Reshaping a nanobody against the methyltransferase RsmD

The target is RsmD from Coriobacteriaceae, an enzyme that methylates a guanine in 16S ribosomal RNA.

Target sequence: MRIIGGEWRGRKIEEPRGRDVTRPTTDRVREACASMVLSAFDFDLDEVRVLDAFGGSGALGIEMLSRGARSLTTFEIDRNAARLITKNIESLCRDRARWRVVTGDVLASASRGRVPGGPFDLVLLDPPYAFGAMPVDELLQNLAQQGLLAPGAYALFEHAAADAGAHPAGFVTVREKRYGITSVDLLRWVGDDDGEGDSAGTDADNNDAATFQEDAHE

Starting nanobody: DVQLVESGGGLVQAGGSLRLSCAASGFTYRTLRDYWGRQAPGKGREWVSGITWDGDDTAYASSVKGRFTISRDNAKNTLYLQMNNLKPEDTALYYCARLGTGGYLYELYWGQGTQVTVSS

Here is the predicted structure of the unmutated complex.
């Protein structure tokens, strides 16, 4: 597959062989994910620390680096897939301080608070559809409980459109978009939000803009 | 055939305790984690607790942390949820779930559920 935008636009990366993928992510869906993320960060990812929790080929995390993300931590439980992700990123990004690949169970690491590269401003969640939303809820709540989410962090969750999305405590849905049988949800962490958003305009801690008037159905 | 069968639900007064069990059988994939989830009337499914296959790591939703304890007995292939200091908002159908893997394939299996009702 090819990187769609940013510094490495058009560069090829390799996918793990022998995967039984019932629903591969399309270029259209990856572009939509990148567009939502860019909009959420006012088109500047320079200070954004990314966790790619379910690495796969690494494509979505690499897309964030290509578009200027500060750093990327990628988890992949399969050793061979993790080596392939490392090879893909090494071929593109010479700045070793900007990325790491961890071979391991991200759920276990998050429950122990041992996820390097945090606190994170963006969490990418593209598990296989049979994974379901319950482990995603666990992951996000563990990251929050362990102090690994930056204030106002976003989570981006790709799931089957027929399934309910993730609804972890302390998150609100900011945006939801459907592409045929795929849905992509953008969630925002508001459990630590004091209501000020990115403005100092009110004296009240309760800023209605910080609760977000997301339109969940496009 | 893969099965998860919950038991131990019932009616209990607020402040009381229940212990749920989930008997697992027929699994051929490697187990990664087991879960308890719940669904209250008119609401979506909610994650309650998770535990690794070896029991080394546990996690809880903030709404139940300190009151509920997940555990497992691998010799009996059984998952448990000890629920203490129950509240009316804990009223729900409780499900166990098992996340397994055969390499790149992940599968989440669900039980049928056991009803827990907490009265004032």
């Amino acid at each position: 597959m090819r990187i769609i935008g940013g510094e490495w636009r058009g560069r090829k990366i390799e996918e793990p062989r022998g995967r039984d993928v019932t629903r591969p992510t399309t270029d259209r869906v990856r572009e939509a994910c990148a567009s939502m993320v860019l909009s959420a960060f006012d088109f500047d990812l320079d200070e954004v620390r990314v966790l790619d929790a379910f690495g796969g080929s690494g494509a979505l995390g690499i897309e964030m680096l290509s578009r200027g993300a500060r750093s990327l931590t990628t988890f992949e439980i399969d050793r061979n897939a993790a080596r392939l992700i490392t090879k893909n990123i090494e071929s593109l990004c010479r700045d070793r301080a900007r990325w790491r690949v961890v071979t391991g169970d991200v759920l276990a690491s998050a429950s122990r608070g041992r996820v390097p590269g945090g606190p994170f401003d963006l969490v990418l969640l593209d598990p296989p559809y049979a994974f379901g939303a319950m482990p995603v809820d666990e992951l996000l709540q563990n990251l929050a409980q362990q102090g690994l989410l930056a204030p106002g962090a976003y989570a981006l969750f790709e799931h089957a459109a027929a399934d309910a999305g993730a609804h972890p405590a302390g998150f609100v849905t900011v945006r939801e978009k459907r592409y045929g049988i795929t849905s992509v949800d953008l969630l925002r962490w508001v459990g630590d939000d004091d209501g000020e958003g990115d403005s100092a305009g009110t004296d009240a801690d309760n800023n209605d803009a910080a609760t977000f008037q997301e339109d969940a159905h496009e | 055939d893969v099965q998860l069968v919950e038991s131990g639900g019932g009616l209990v007064q607020a402040g009381g305790s229940l212990r749920l069990s989930c008997a697992a059988s027929g699994f051929t994939y490697r187990t990664l984690r087991d879960y308890w989830g719940r669904q209250a009337p008119g609401k979506g499914r909610e994650w309650v607790s998770g535990i690794t296959w070896d029991g080394d790591d546990t996690a809880y939703a903030s709404s139940v942390k300190g009151r509920f304890t997940i555990s497992r007995d691998n010799a009996k292939n059984t998952l448990y949820l000890q629920m203490n200091n129950l509240k009316p908002e804990d009223t729900a159908l409780y499900y166990c779930a098992r996340l397994g893997t055969g390499g790149y394939l992940y599968e989440l299996y669900w039980g049928q559920g056991t009803q827990v009702t907490v009265s004032s």

The site spans helices and loops, with nonpolar target residues such as Ile77, Phe131, Met134 and Pro135 alongside the charged Asp78, Arg112 and Glu138. Numbering is sequential along each chain, not by an antibody scheme. All structures and binding effects here are computed, not measured. Every swap is made in the binder, on the best version so far, called the working design.

Could Asp57 to Asn, in CDR2, give the binder a tighter hold? Yes, a tighter hold is predicted. Asp57 forms a salt bridge with the target's Arg112, while Asn stays against that arginine and hydrogen-bonds to the neighbouring Ser111. The new bond may make up for the lost charge pairing. This becomes the working design.

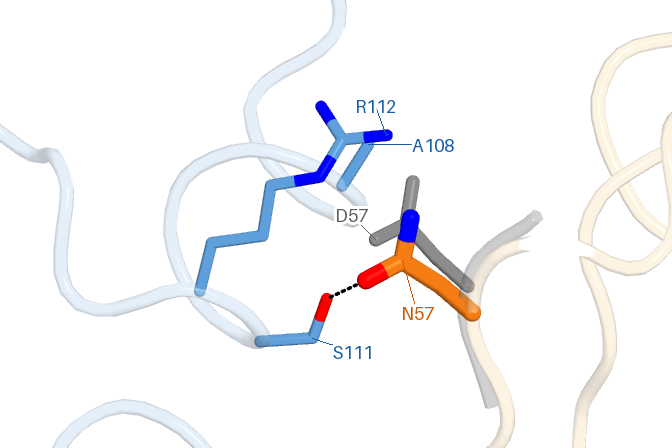
Asp57 to Asn, with the old side chain gray, the new one orange and target residues Ala108, Ser111 and Arg112 blue. In every panel, a dashed line is a polar contact in that particular model; the text counts only contacts that most of the models share.

If only improvements are worth making, does a design with Arg33 to Asn, Asp56 to Trp and Gly103 to Tyr qualify? It doesn't; predicted binding falls sharply. In CDR1, Arg33 had rested against the target's Leu107 and paired with its Glu138, while the other two residues only grazed the target. The variant cannot be placed reliably, so no single swap can be blamed.

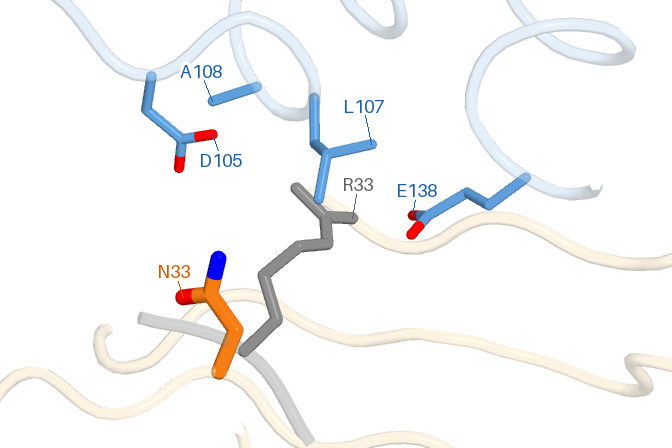
Arg33 to Asn, overlaid on the earlier pose beside target Asp105, Leu107 and Glu138.

Does Glu107 to Pro, in CDR3, make binding tighter or looser? Far looser, by prediction. Glu107 has no lasting target contact, yet with proline no dependable binding position emerges. Proline restricts the backbone and removes its amide hydrogen, which may distort the loop.

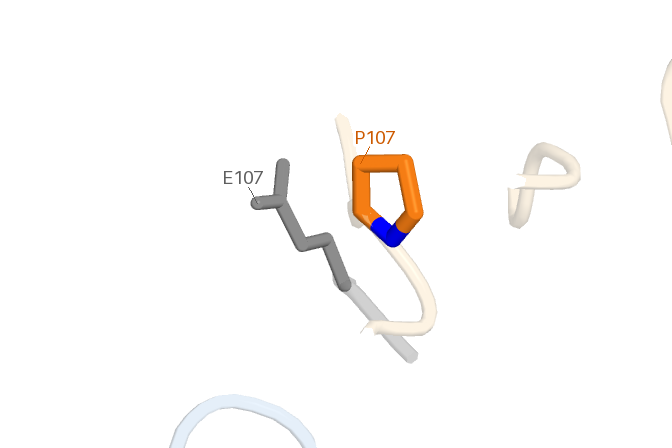
Glu107 to Pro, with no target residue near enough to draw.

Are Gly100 to Glu, Tyr104 to Arg and Glu107 to Met, all in CDR3, likely to harm binding? No, together they are predicted to help. Tyr104 lay against the target's Pro16 and Asp78, and arginine now offers that aspartate a salt bridge. Glu100 finds no steady partner, Met107 brushes target Ala130, and the binder's Trp47 gains a backbone hydrogen bond to target Asp137. The charge pair is a plausible cause, though not tested alone. All three swaps enter the working design.

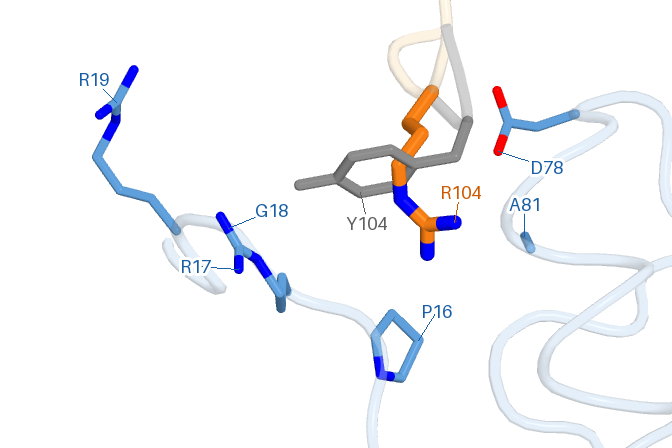
Tyr104 to Arg, near target Pro16, Arg17 and Asp78.

Could Arg33 to Ala with Met107 to Glu tighten the hold? No, the modelled hold stays similar. The binder loses Arg33's salt bridge to target Glu138 and sits differently, with Ala33 just reaching target Ile77 and Glu107 just reaching target Thr22. A similar result in another pose does not show that the arginine is dispensable in the original one. Neither swap is kept.

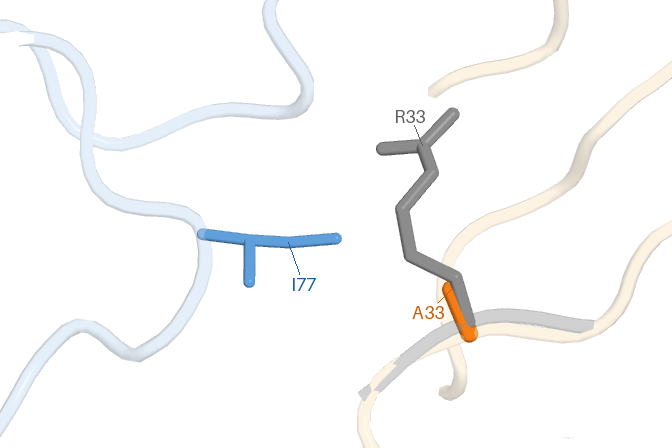
Arg33 to Ala near target Ile77, with the old binder overlaid on the new pose.

Does Asn57 to Asp with Gly102 to Arg earn a place on a tight budget? It does; predicted binding goes up. The restored Asp57 keeps the hydrogen bond to target Ser111 and regains the salt bridge to target Arg112. Arg102, in CDR3, has no steady contact, and the binder's Trp47 lets go of target Asp137. Since Asn was favored earlier, the preference at 57 may depend on context, or Arg102 may help indirectly. Both swaps join the working design.

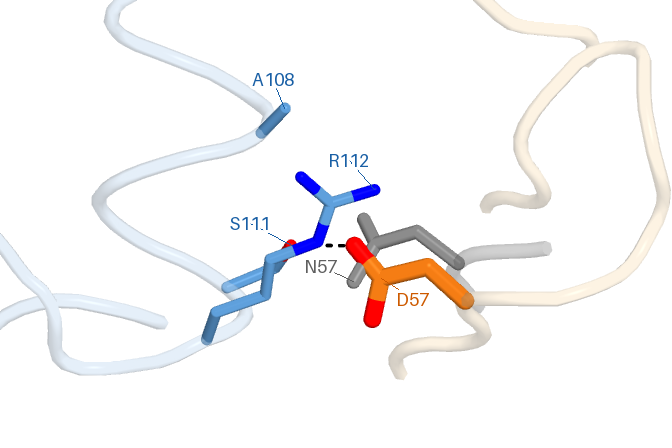
Asn57 to Asp, beside target Ala108, Ser111 and Arg112.

Does the Leu108 to Gly design bind more tightly or more loosely than the working design? Much more loosely, in the prediction. This CDR3 residue keeps its backbone hydrogen bond with target Ala130, but glycine has no side chain to cover the target's Phe131 and Pro135, and the binder shifts. That nonpolar contact appears to matter.

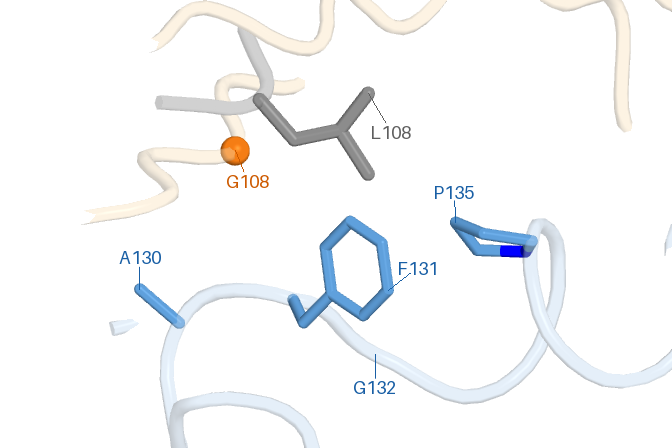
Leu108 to Gly, beside target Ala130, Phe131 and Pro135.

Is Arg104 to Asn with Tyr106 to Val likely to be harmful? Yes, a large loss is expected. In the working design, Arg104 lies against target Asp78 and hydrogen-bonds to the backbone of target Arg17; the shorter Asn does neither. Tyr106 spans the target's Ile77, Pro128 and Phe131, whereas valine reaches only Phe131. The pose moves, and either loss could be responsible.

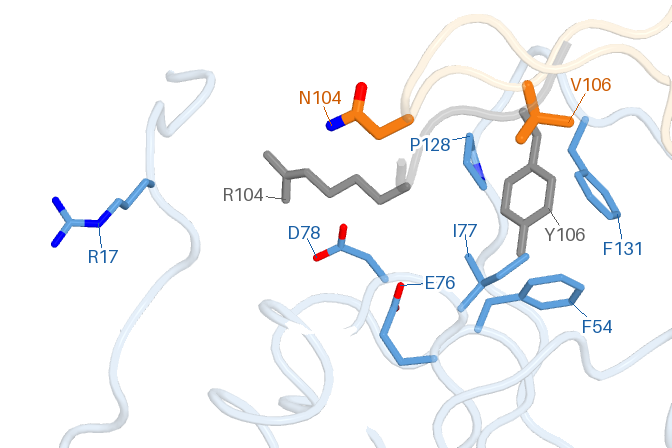
Arg104 to Asn and Tyr106 to Val, among target Arg17, Ile77, Asp78, Pro128 and Phe131.

Could Gly50 to His with Arg104 to Thr strengthen the grip? No, a looser grip is predicted. In CDR2, Gly50 hardly meets target Glu138, while histidine hydrogen-bonds to it. Thr104 stays against target Asp78 but loses the bond to target Arg17. The binder shifts, so crowding at 50 or shorter reach at 104 may outweigh the new bond.

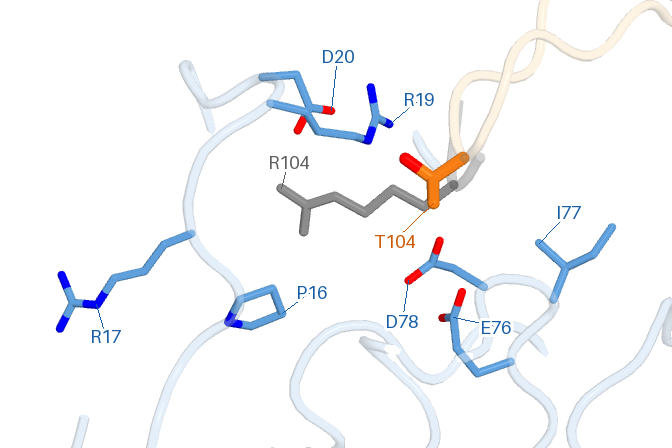
Arg104 to Thr, near target Arg17, Ile77 and Asp78.

Does a design with Leu32 to Tyr, Gly103 to Leu and Leu108 to His qualify as an improvement? It doesn't; computed binding goes down. In a shifted pose, CDR1 residue 32 trades the target's Ile77 for its Asp105, Leu107 and Phe131, and Leu103 has no stable partner. His108 bonds to the backbone of target Phe131 but gives up leucine's nonpolar contacts and the bond to target Ala130. The new contacts may only partly repay those losses.

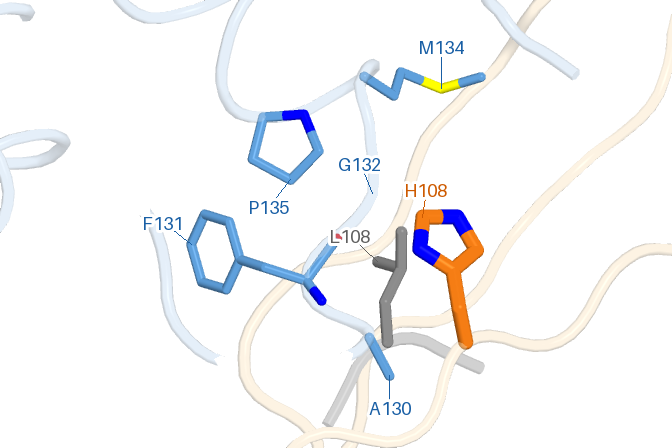
Leu108 to His, beside target Ala130, Phe131 and Pro135.

Is binding tighter or looser with Arg33 to Thr? Far looser, according to the prediction. Threonine loses the contacts with the target's Leu107 and Glu138, salt bridge included, and meets its Ile77 in a different pose. This lone swap suggests that arginine's length and charge help hold the binder in its original orientation.

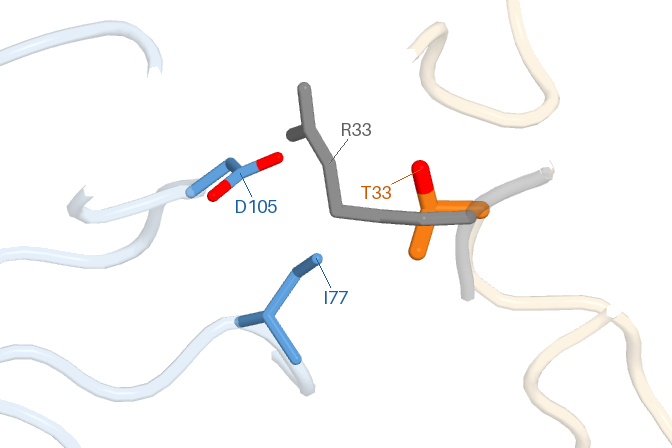
Arg33 to Thr near target Ile77 and Asp105, with the old binder overlaid on the new pose.

Is Met107 to Pro likely to hurt? Yes, it is predicted to hurt badly. Both residues only skim target Ala130, so the contacts do not explain the drop. With proline now costly here twice, backbone strain between the binder's Tyr106 and Leu108 is a reasonable inference.

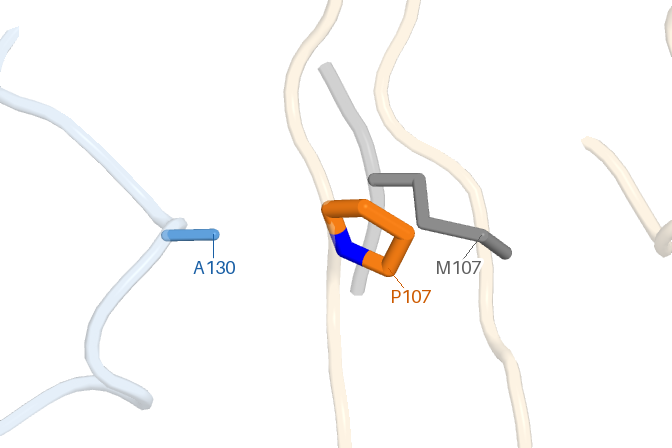
Met107 to Pro, beside target Ala130.

Could Asp57 to Glu, Arg104 to His and Leu108 to Val give a firmer hold? No, the modelled hold is much weaker. Glu57 preserves the bonds to the target's Ser111 and Arg112. His104 touches target Pro16 and Asp78 without bonding to Arg17, and Val108 loses the bond to target Ala130 and the contact with Pro135. As the binder shifts, its Tyr60 also loses a backbone hydrogen bond to target Gln145. Swaps that look conservative can be costly together.

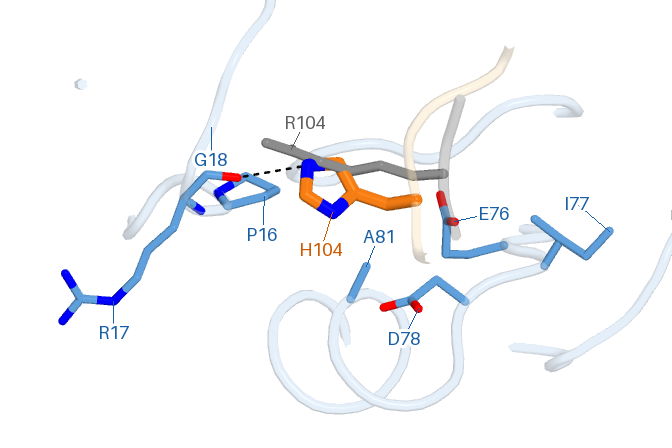
Arg104 to His, near target Pro16, Arg17 and Asp78.

Is Leu99 to Phe, in CDR3, worth paying for? It isn't; predicted binding drops steeply. Leucine fits against the target's Phe131 and Pro135, while phenylalanine keeps only Phe131. The binder moves, and its Leu108 parts from target Ala130 and Phe131. The ring is probably too bulky for this space.

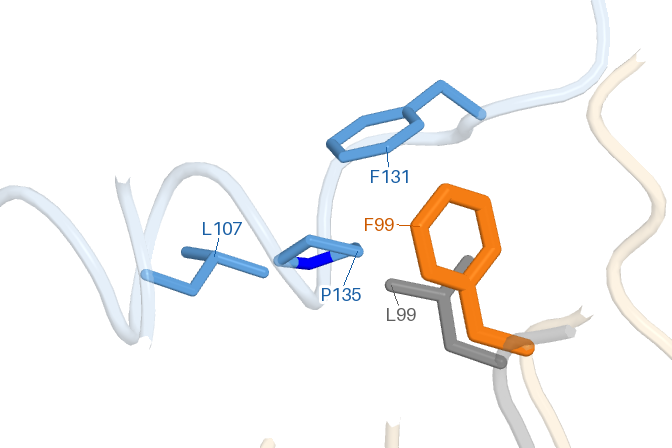
Leu99 to Phe, among target Leu107, Phe131 and Pro135.

Does Gly50 to Tyr tighten or loosen binding? It is predicted to loosen it greatly. Tyrosine leans on target Glu138, which glycine scarcely reached, and hydrogen-bonds to target Asn142. However, the binder is displaced and its Tyr60 loses the bond to target Gln145, which suggests too little room for the ring.

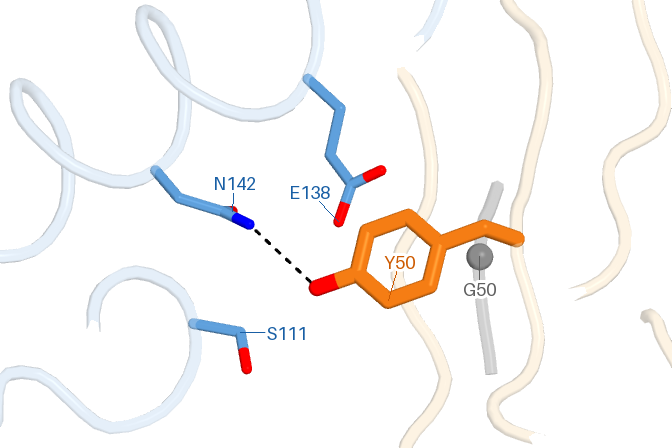
Gly50 to Tyr, near target Ser111, Glu138 and Asn142.

Is Gly50 to Asn likely to be harmful? Yes, the computed loss is large. Asparagine turns a faint contact with target Glu138 into a hydrogen bond, yet the pose shifts again. Even a modest side chain seems to disturb how the surfaces meet.

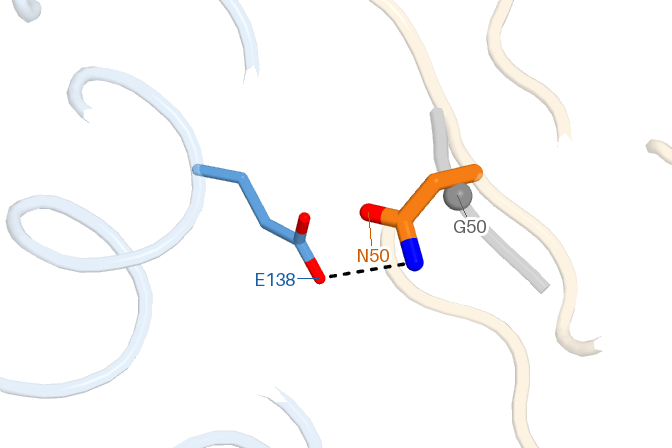
Gly50 to Asn, beside target Glu138.

The best design overall carries Gly100 to Glu, Gly102 to Arg, Tyr104 to Arg and Glu107 to Met, with position 57 back at Asp. It is predicted to bind far better than the start, and its interface is modelled with confidence.

Final sequence: DVQLVESGGGLVQAGGSLRLSCAASGFTYRTLRDYWGRQAPGKGREWVSGITWDGDDTAYASSVKGRFTISRDNAKNTLYLQMNNLKPEDTALYYCARLETRGRLYMLYWGQGTQVTVSS

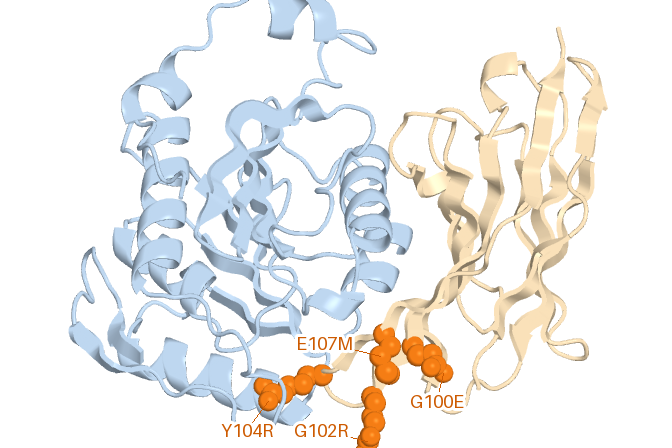
The final complex, with the target pale blue, the binder pale orange and side chains that differ from the start as orange spheres.

The predictions favor a binder that covers the target's Phe131 and its nonpolar neighbours with leucines at 99 and 108 and a broad aromatic residue at 106, while keeping the backbone bond from 108 to target Ala130. The binder's Tyr35, Trp47, Tyr95 and Trp110 surround target Met134, though none was varied. Around this core, the favored design has Arg33 for target Glu138, a long Arg104 for target Asp78 and the Arg17 backbone, and a short polar Asp or Asn at 57 for target Ser111 and Arg112.

The predictions disfavor proline at 107, an aromatic ring at 99, loss of the leucine at 108 and the replacements tried for Gly50. On this target, an added hydrogen bond is not expected to help if it pushes the binder out of position.